The target is a bacterial MafI family immunity protein.

Target sequence: MLKNSNIRLVKVIIDLAIFLEFTSEELLNPDSAIETMEQMAAELQLLNDDEKQEVIKLFQDLSDNYTGEAYDYVKGLPEFLGLI

Starting binder sequence: MTPADRYLAKARKHARIARRAIRELGRPSGFAINQTKFYALSAFRELGDEEGVERARELKDLVDEAGDDLERIDALLEEIAELVA

A model of the two together, with the target as the first chain:
Amino acid sequence: MLKNSNIRLVKVIIDLAIFLEFTSEELLNPDSAIETMEQMAAELQLLNDDEKQEVIKLFQDLSDNYTGEAYDYVKGLPEFLGLI
Amino acid sequence: MTPADRYLAKARKHARIARRAIRELGRPSGFAINQTKFYALSAFRELGDEEGVERARELKDLVDEAGDDLERIDALLEEIAELVA
């Protein structure tokens, strides 16, 4: 069982990723948003295999807190981030 | 706008970004490539279009097999962009 702090931190990551993905191109340069996501992915890919599986499970468990397009995006985040 | 329409739009957006990274910057954007593949599949699954799902999956597998061959990846992204147009 992961500690509550890990759950809170993954939720912060998810909400920031949602901001980067769903903010209009008029407000946020899409190339900059993608570059930021690539930097996040690179950092997460430094996790060892057990740590990656724990984070993947948190993305999947927390996805239930989202609906519509956000739900689909969060469900896809482990793949987008190169963890799967 | 239907969920499928939104997924098609996102697939097109990310394909455009991924192709621009290759053509203008000479480097792949793994995140944009992965989202292109994901949203293309999601769109056809939402539509119930089994032939579209099969084609999108085939193109995804070809992109995965292309490795670092940027010219081939760009050509495959063009095929995905046409599929989701």

All binding calls here rest on predicted structures, so structures and outcomes alike are computed, not measured.

Under the S29D+F31Y+Q35N+F38Y candidate, interaction with the target is predicted to be essentially unaffected. In the binder's second helix, Tyr31 adds hydrogen bonds to target Glu21 and Tyr73, while the shorter Asn35 loses the bond to Glu21. In the preceding loop, Asp29 replaces a hydrogen bond to target Glu38 with a like charge. Gains and losses may cancel, and the starting design remains the baseline.

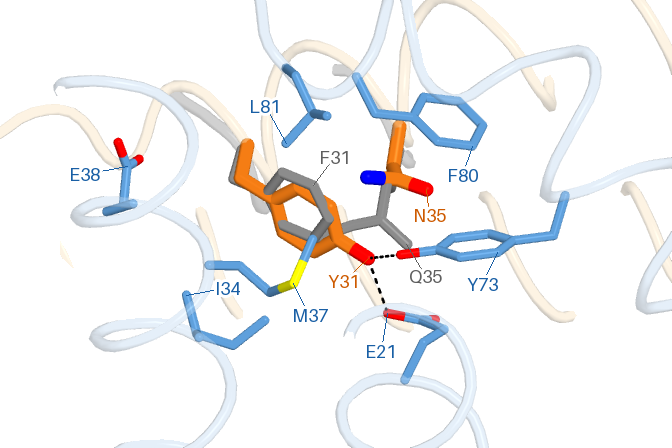
F31Y and Q35N are shown with target Glu21, Tyr73 and Phe80, with old side chains gray, new ones orange and target residues blue. Only one of the repeated predictions is pictured each time, with dashes for its possible hydrogen bonds; some don't hold up in repeat predictions, and the text doesn't count them.

For R6E+K10L+A32L+F38W, the computed result is a loss in binding relative to the baseline. No reliable pose emerges, so the new contacts are unknown. The substitutions remove the salt bridges from Arg6 and Lys10, in the binder's first helix, to target Glu69 and Glu21, a plausible cost against an acidic surface.

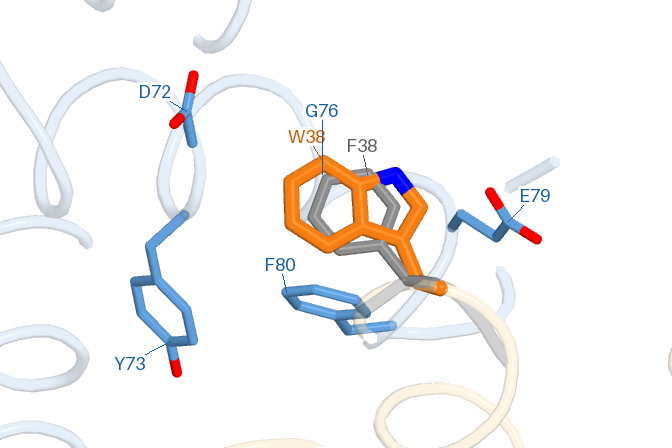
F38W is laid onto the earlier design's pose beside target Asp72, Gly76 and Phe80.

With K60I, the binder is expected to bind about as tightly. Lys60, in its third helix, only grazes target Glu79, and Ile60 makes no lasting contact. The position appears peripheral, and the substitution is not kept.

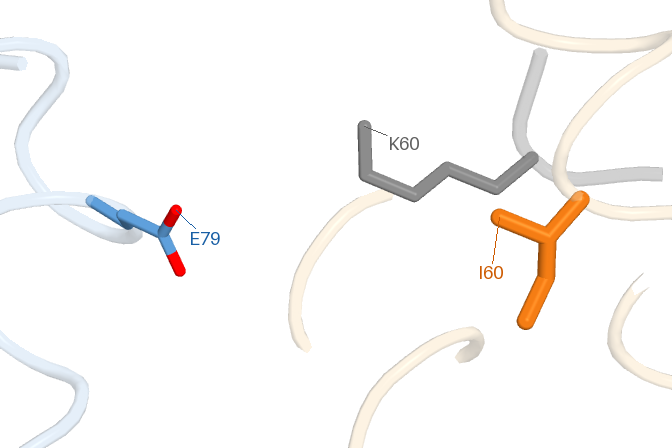
K60I is shown with target Glu79.

In a word, the prediction for R16Y+A32L+F38M+Y39L is worse. The candidate gives up the salt bridge from binder Arg16 to target Glu25 and both aromatic rings, Phe38 and Tyr39, that the binder lays against target Phe80. Its pose is too uncertain to show which loss matters.

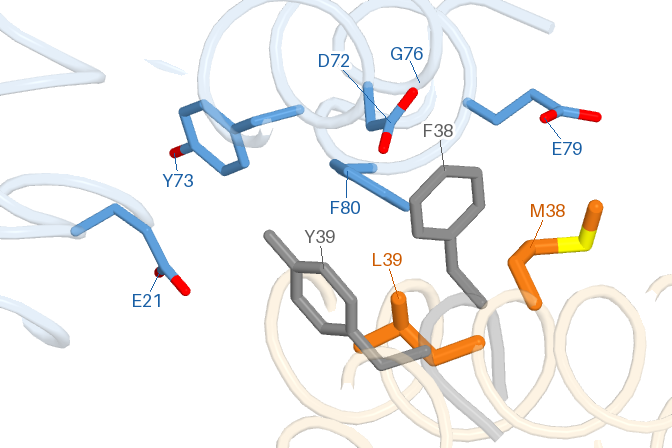
F38M and Y39L are shown with target Glu21, Asp72 and Phe80.

K13F+F38L likely disfavors complex formation, and again the binder cannot be placed reliably. Its Lys13 lies at the fringe of the interface, whereas its Phe38 rests against target Asp72, Gly76 and Phe80. Leucine may be a poor replacement for that flat ring, although K13F could also be responsible.

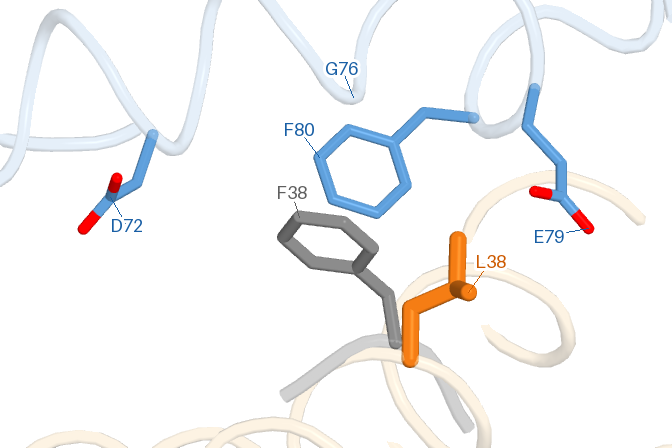
F38L is shown with target Asp72, Gly76 and Phe80.

Under Q35L, interaction with the target is predicted to be strongly favored. Binder Gln35 hydrogen-bonds to target Glu21 and touches Phe80; leucine gives up the bond and packs against both Tyr73 and Phe80. Binder Phe31 also gains contact with target Leu81. A nonpolar side chain apparently suits this aromatic patch much better than an amide, which is costly to strip of water. This candidate becomes the baseline.

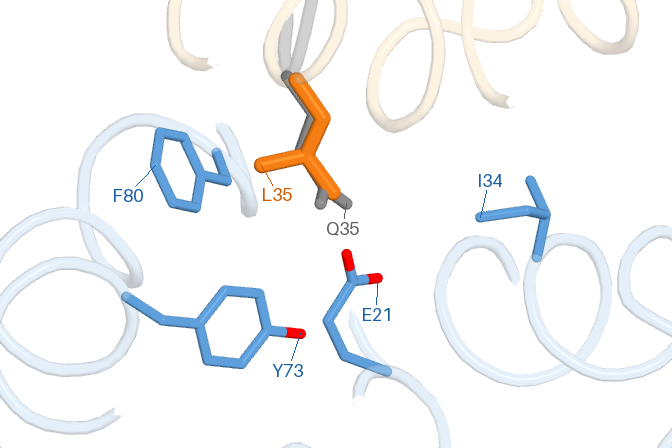
Q35L is shown with target Glu21, Tyr73 and Phe80.

When I17L+F31R+A32K+Y39F is examined for binding, the computed result is a large loss. Binder Arg31 and Lys32 both form salt bridges with target Glu38, but position 31 no longer touches target Ile34, Met37 or Tyr73. Binder Leu17 loses target Pro30, and Phe39 lacks the hydroxyl that bonds to target Glu21 in the baseline. The added ion pairs do not seem to repay these losses.

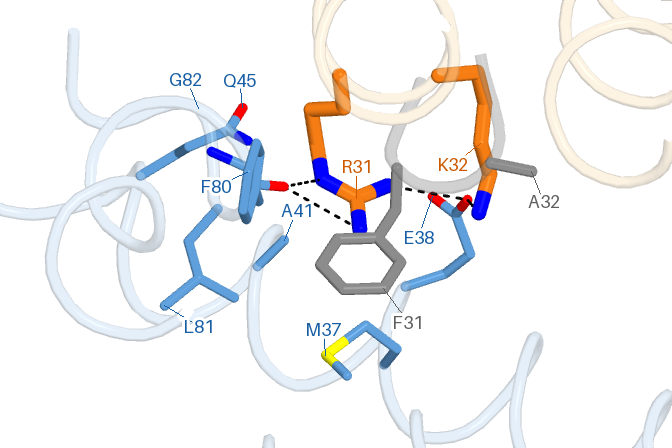
F31R and A32K are shown with target Met37, Glu38 and Phe80.

With A32F+L35M, the binder is expected to bind less tightly. Its Phe32 reaches target Ile34 and Met37, and its Met35 retains Tyr73 and Phe80, but its Lys10 loses contact with target Phe22 and the Glu21 backbone. The larger ring may shift the binder, or flexible methionine may fit less well than leucine.

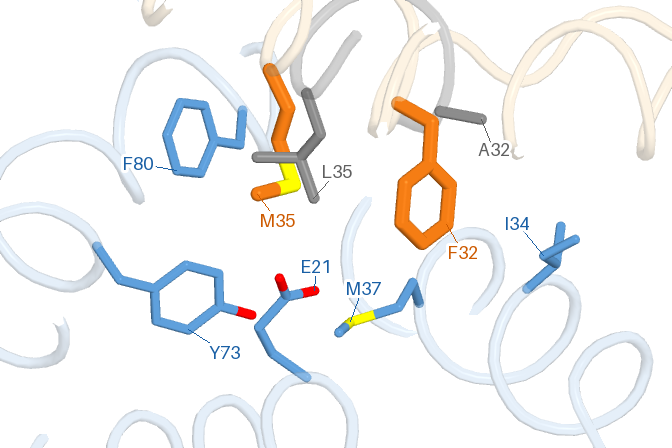
L35M and A32F are shown with target Ile34, Met37, Tyr73 and Phe80.

The forecast for A32Q, put briefly, is much worse. Like alanine, glutamine makes only marginal contact with target Ile34 and Glu38. Meanwhile, binder Gly30 loses its backbone hydrogen bond to target Glu38, and binder Lys13 and Ile17 lose target Glu25 and Pro30, respectively. Every larger residue tried at binder position 32 appears in a poorer candidate, suggesting that close approach requires a small side chain here.

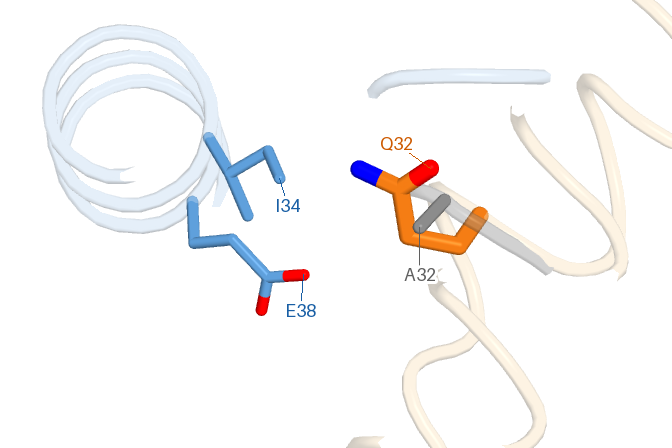
A32Q is shown with target Ile34 and Glu38.

P3N+Y7H+S29Y+N34Y likely disfavors complex formation. Binder Tyr29 lies against target Glu38, while His7 bonds to target Glu69 and loses the bond to Asp72. Binder Tyr34 bonds to target Glu79 but lacks asparagine's hydrogen bonds to the backbone of Glu79 and Phe80. With contacts both gained and lost, no single cause stands out.

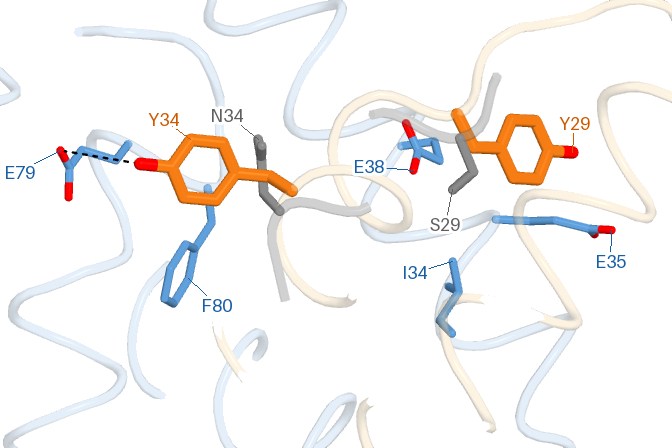
N34Y and S29Y are shown with target Glu38, Glu79 and Phe80.

Under S29Y+F38H, interaction with the target is predicted to be favored. Binder Tyr29 trades serine's hydrogen bond for packing along target Glu35 and Glu38, and the backbone of binder Ala32 gains a bond to Glu38. Binder His38 keeps a ring against target Phe80 while losing contact with Asp72. S29Y also appears in the preceding, poorer candidate, so its value may depend on context, and neither substitution can be credited alone. Both enter the baseline.

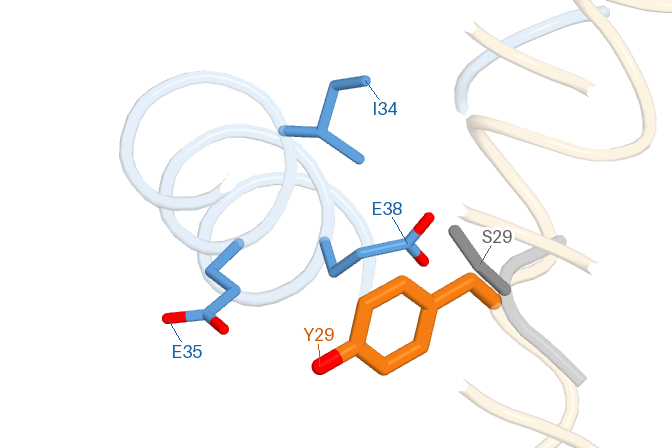
S29Y is shown with target Ile34, Glu35 and Glu38.

The modelled binding result for I17M+F31L is a loss relative to the baseline. Binder Met17 keeps isoleucine's contacts with target Pro30, Asp31 and Ile34. Binder Leu31 retains target Met37, Phe80 and Leu81 but does not reach Tyr73, which hints that hydrophobicity alone is not enough at this position.

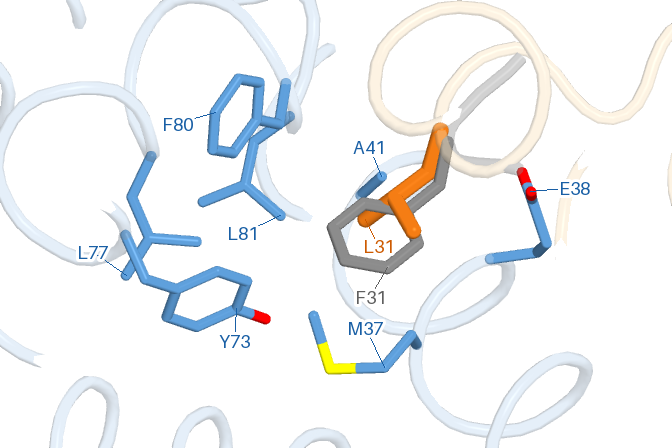
F31L is shown with target Met37, Tyr73, Phe80 and Leu81.

With P3A+Y7R+Y29H+L35Q, the binder is expected to bind far less tightly. Its Arg7 forms a salt bridge with target Asp72, and its His29 bonds to target Glu35. Restoring binder Gln35 recovers the hydrogen bond to target Glu21 but loses Tyr73, and binder Tyr39 loses its own bond to Glu21. Given the isolated effect of Q35L, this reversion is the likeliest main cause.

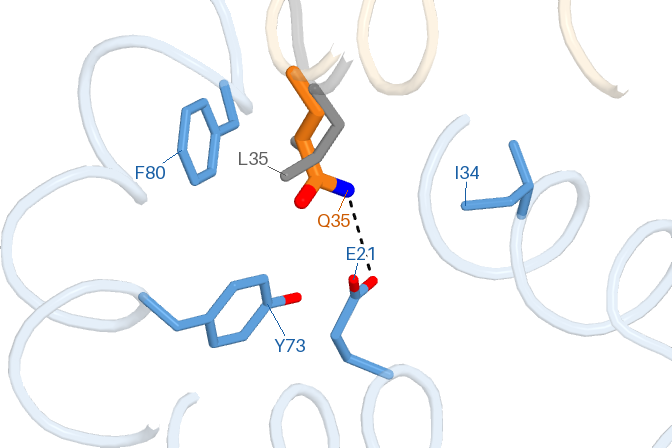
L35Q is shown with target Glu21, Tyr73 and Phe80.

In short, R6A+F31I is predicted to be much worse. Binder Ala6 cannot maintain the salt bridge to target Glu69. Binder Ile31 touches target Met37, Glu38, Ala41 and Leu81 but loses both Tyr73 and Phe80. A short, branched side chain seems unable to span this patch, although the lost ion pair may share the blame.

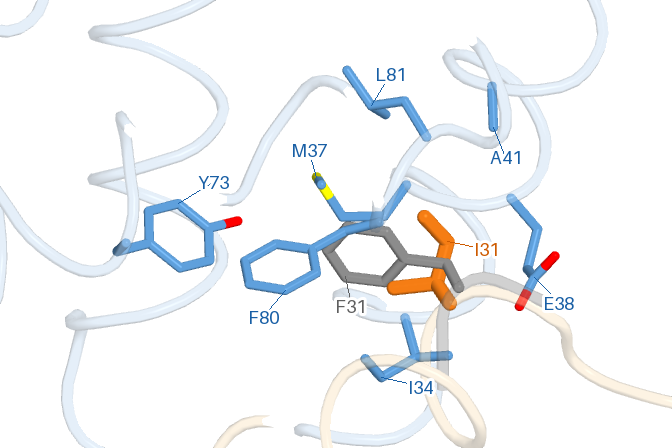
F31I is shown with target Met37, Ala41, Tyr73 and Phe80.

K10R+H14S likely leaves complex formation largely unaffected. Binder Arg10 preserves lysine's contacts with target Glu21 and Phe22 and adds a salt bridge to Glu69. Binder Ser14 loses histidine's hydrogen bond to Glu21 and its packing against target Ile34. The effects may offset each other, and the baseline stands.

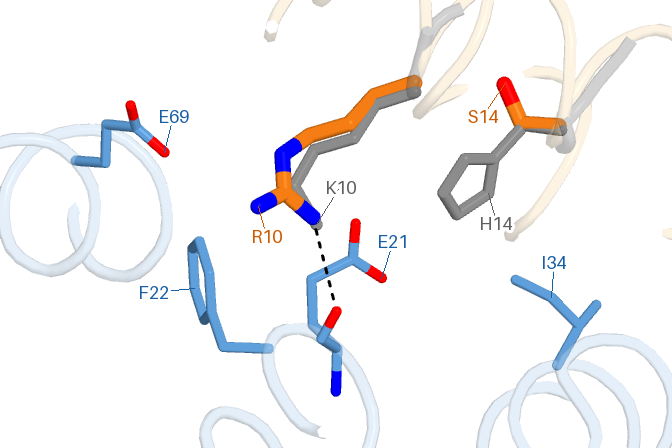
K10R and H14S are shown with target Glu21, Phe22, Ile34 and Glu69.

Under F31R alone, interaction with the target is predicted to be strongly disfavored. Binder Arg31 forms a salt bridge with target Glu38 and bonds to the Phe80 backbone, yet loses the packing against Tyr73 and Phe80. This isolates the position and suggests that an aromatic ring among these largely nonpolar residues is worth more than pairing with a nearby acid.

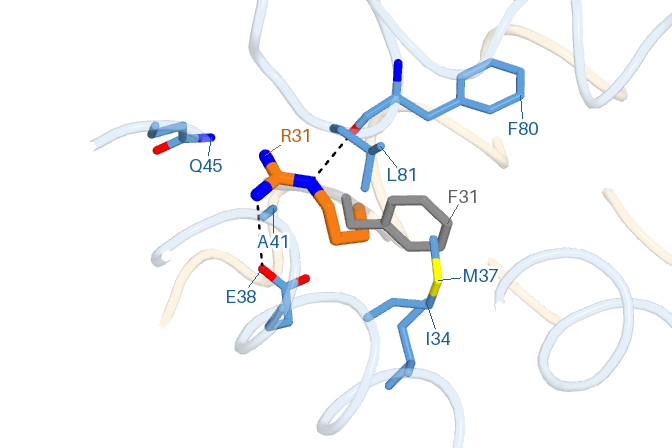
F31R is shown with target Met37, Glu38 and Phe80.

For K13A+I17V+N34L+Y39F, the calculation indicates a loss in binding. The smaller binder Val17 no longer reaches target Pro30, and Ala13 only brushes it. Binder Leu34 and Phe39 stay in contact with the target but cannot make the hydrogen bonds of the residues they replace, to the Glu79 and Phe80 backbone and to Glu21, respectively. Several modest losses may add up.

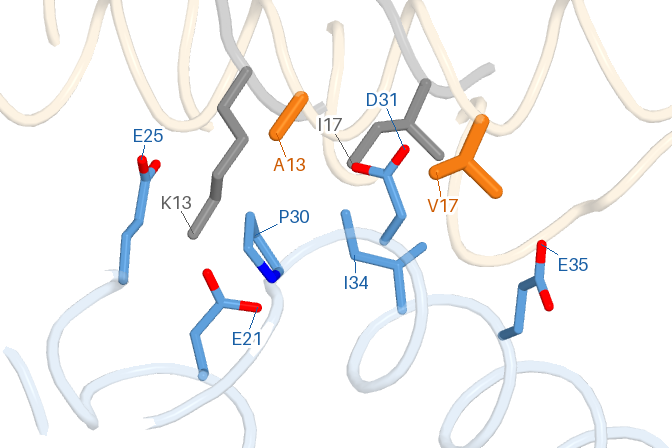
I17V and K13A are shown with target Pro30, Asp31 and Ile34.

With K13M+F31Y+N34K+V53R, the binder is expected to bind more tightly. Its Met13 turns a marginal position into nonpolar contact with target Pro30 and Ile34. Its Tyr31 keeps the aromatic packing and adds hydrogen bonds to target Glu21 and Tyr73. Binder Lys34 gives up backbone hydrogen bonds and lies along target Glu79 and Phe80, while Arg53, in the third helix, makes no stable contact. Met13 and Tyr31 are plausible contributors, but neither is isolated, and F31Y also occurs in the first, neutral candidate. All four are carried forward.

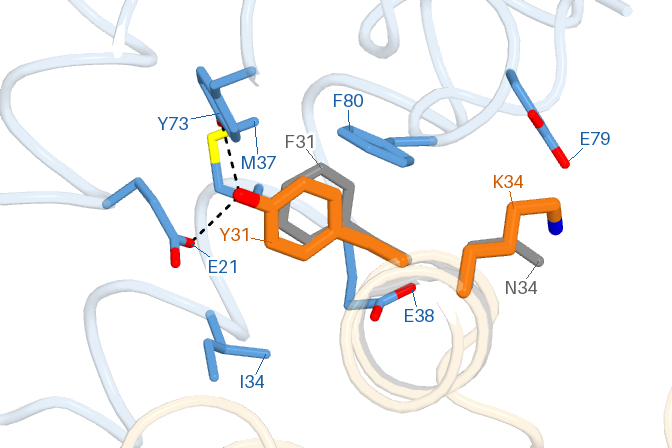
F31Y and N34K are shown with target Glu21, Tyr73, Glu79 and Phe80.

The computed verdict on M13R+Y29L is much worse, and no dependable pose is found. The substitutions put a charge where binder Met13 meets nonpolar target Pro30 and Ile34, and remove the ring that rests on target Glu38. Either could matter, but there are no new contacts from which to judge.

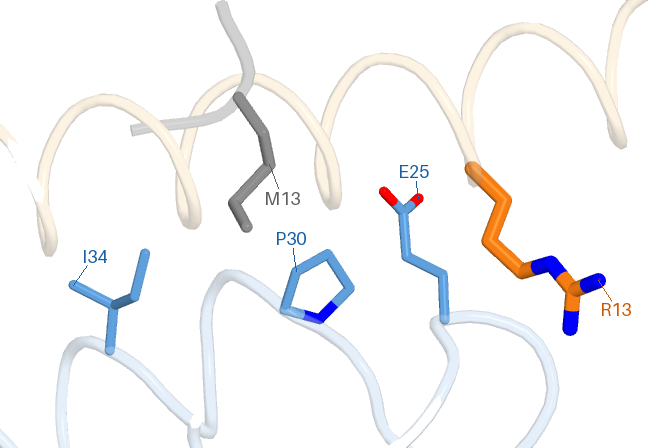
M13R is laid onto the earlier design's pose beside target Glu25, Pro30 and Ile34.

The best design overall carries K13M+S29Y+F31Y+N34K+Q35L+F38H+V53R. It is predicted to bind far better than the starting design, and its interface is modelled with confidence.

Final binder sequence: MTPADRYLAKARMHARIARRAIRELGRPYGYAIKLTKHYALSAFRELGDEEGRERARELKDLVDEAGDDLERIDALLEEIAELVA

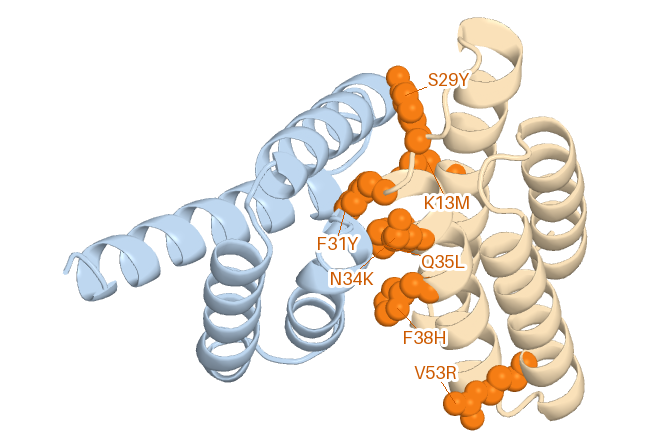
The final complex is shown with the target pale blue, the binder pale orange and side chains that differ from the start as orange spheres.

The predictions favor a binder that covers the target's nonpolar patch of Ile34, Met37, Tyr73 and Phe80. The clearest preferences, each supported by a single substitution, are leucine over glutamine at binder position 35, an aromatic ring over arginine at 31, and alanine over glutamine at 32. Tyrosine at 31 can also bond to target Glu21 and Tyr73. Evidence from combined substitutions supports Met13 and Ile17 against target Pro30 and Ile34, Tyr29 against target Glu38, and a single ring such as histidine at binder position 38 against target Phe80.

Around this core, the favored model meets the target's acids with basic side chains and hydrogen-bond donors. Binder Arg6 pairs with Glu69; Lys10, His14 and Tyr39 engage Glu21; Arg16 and Arg20 pair with Asp31; and the backbone of binder residues 30 to 32 bonds to Glu38. The predictions argue against bulk at binder position 32, charged or aliphatic replacements at 31, and trading core packing for extra salt bridges.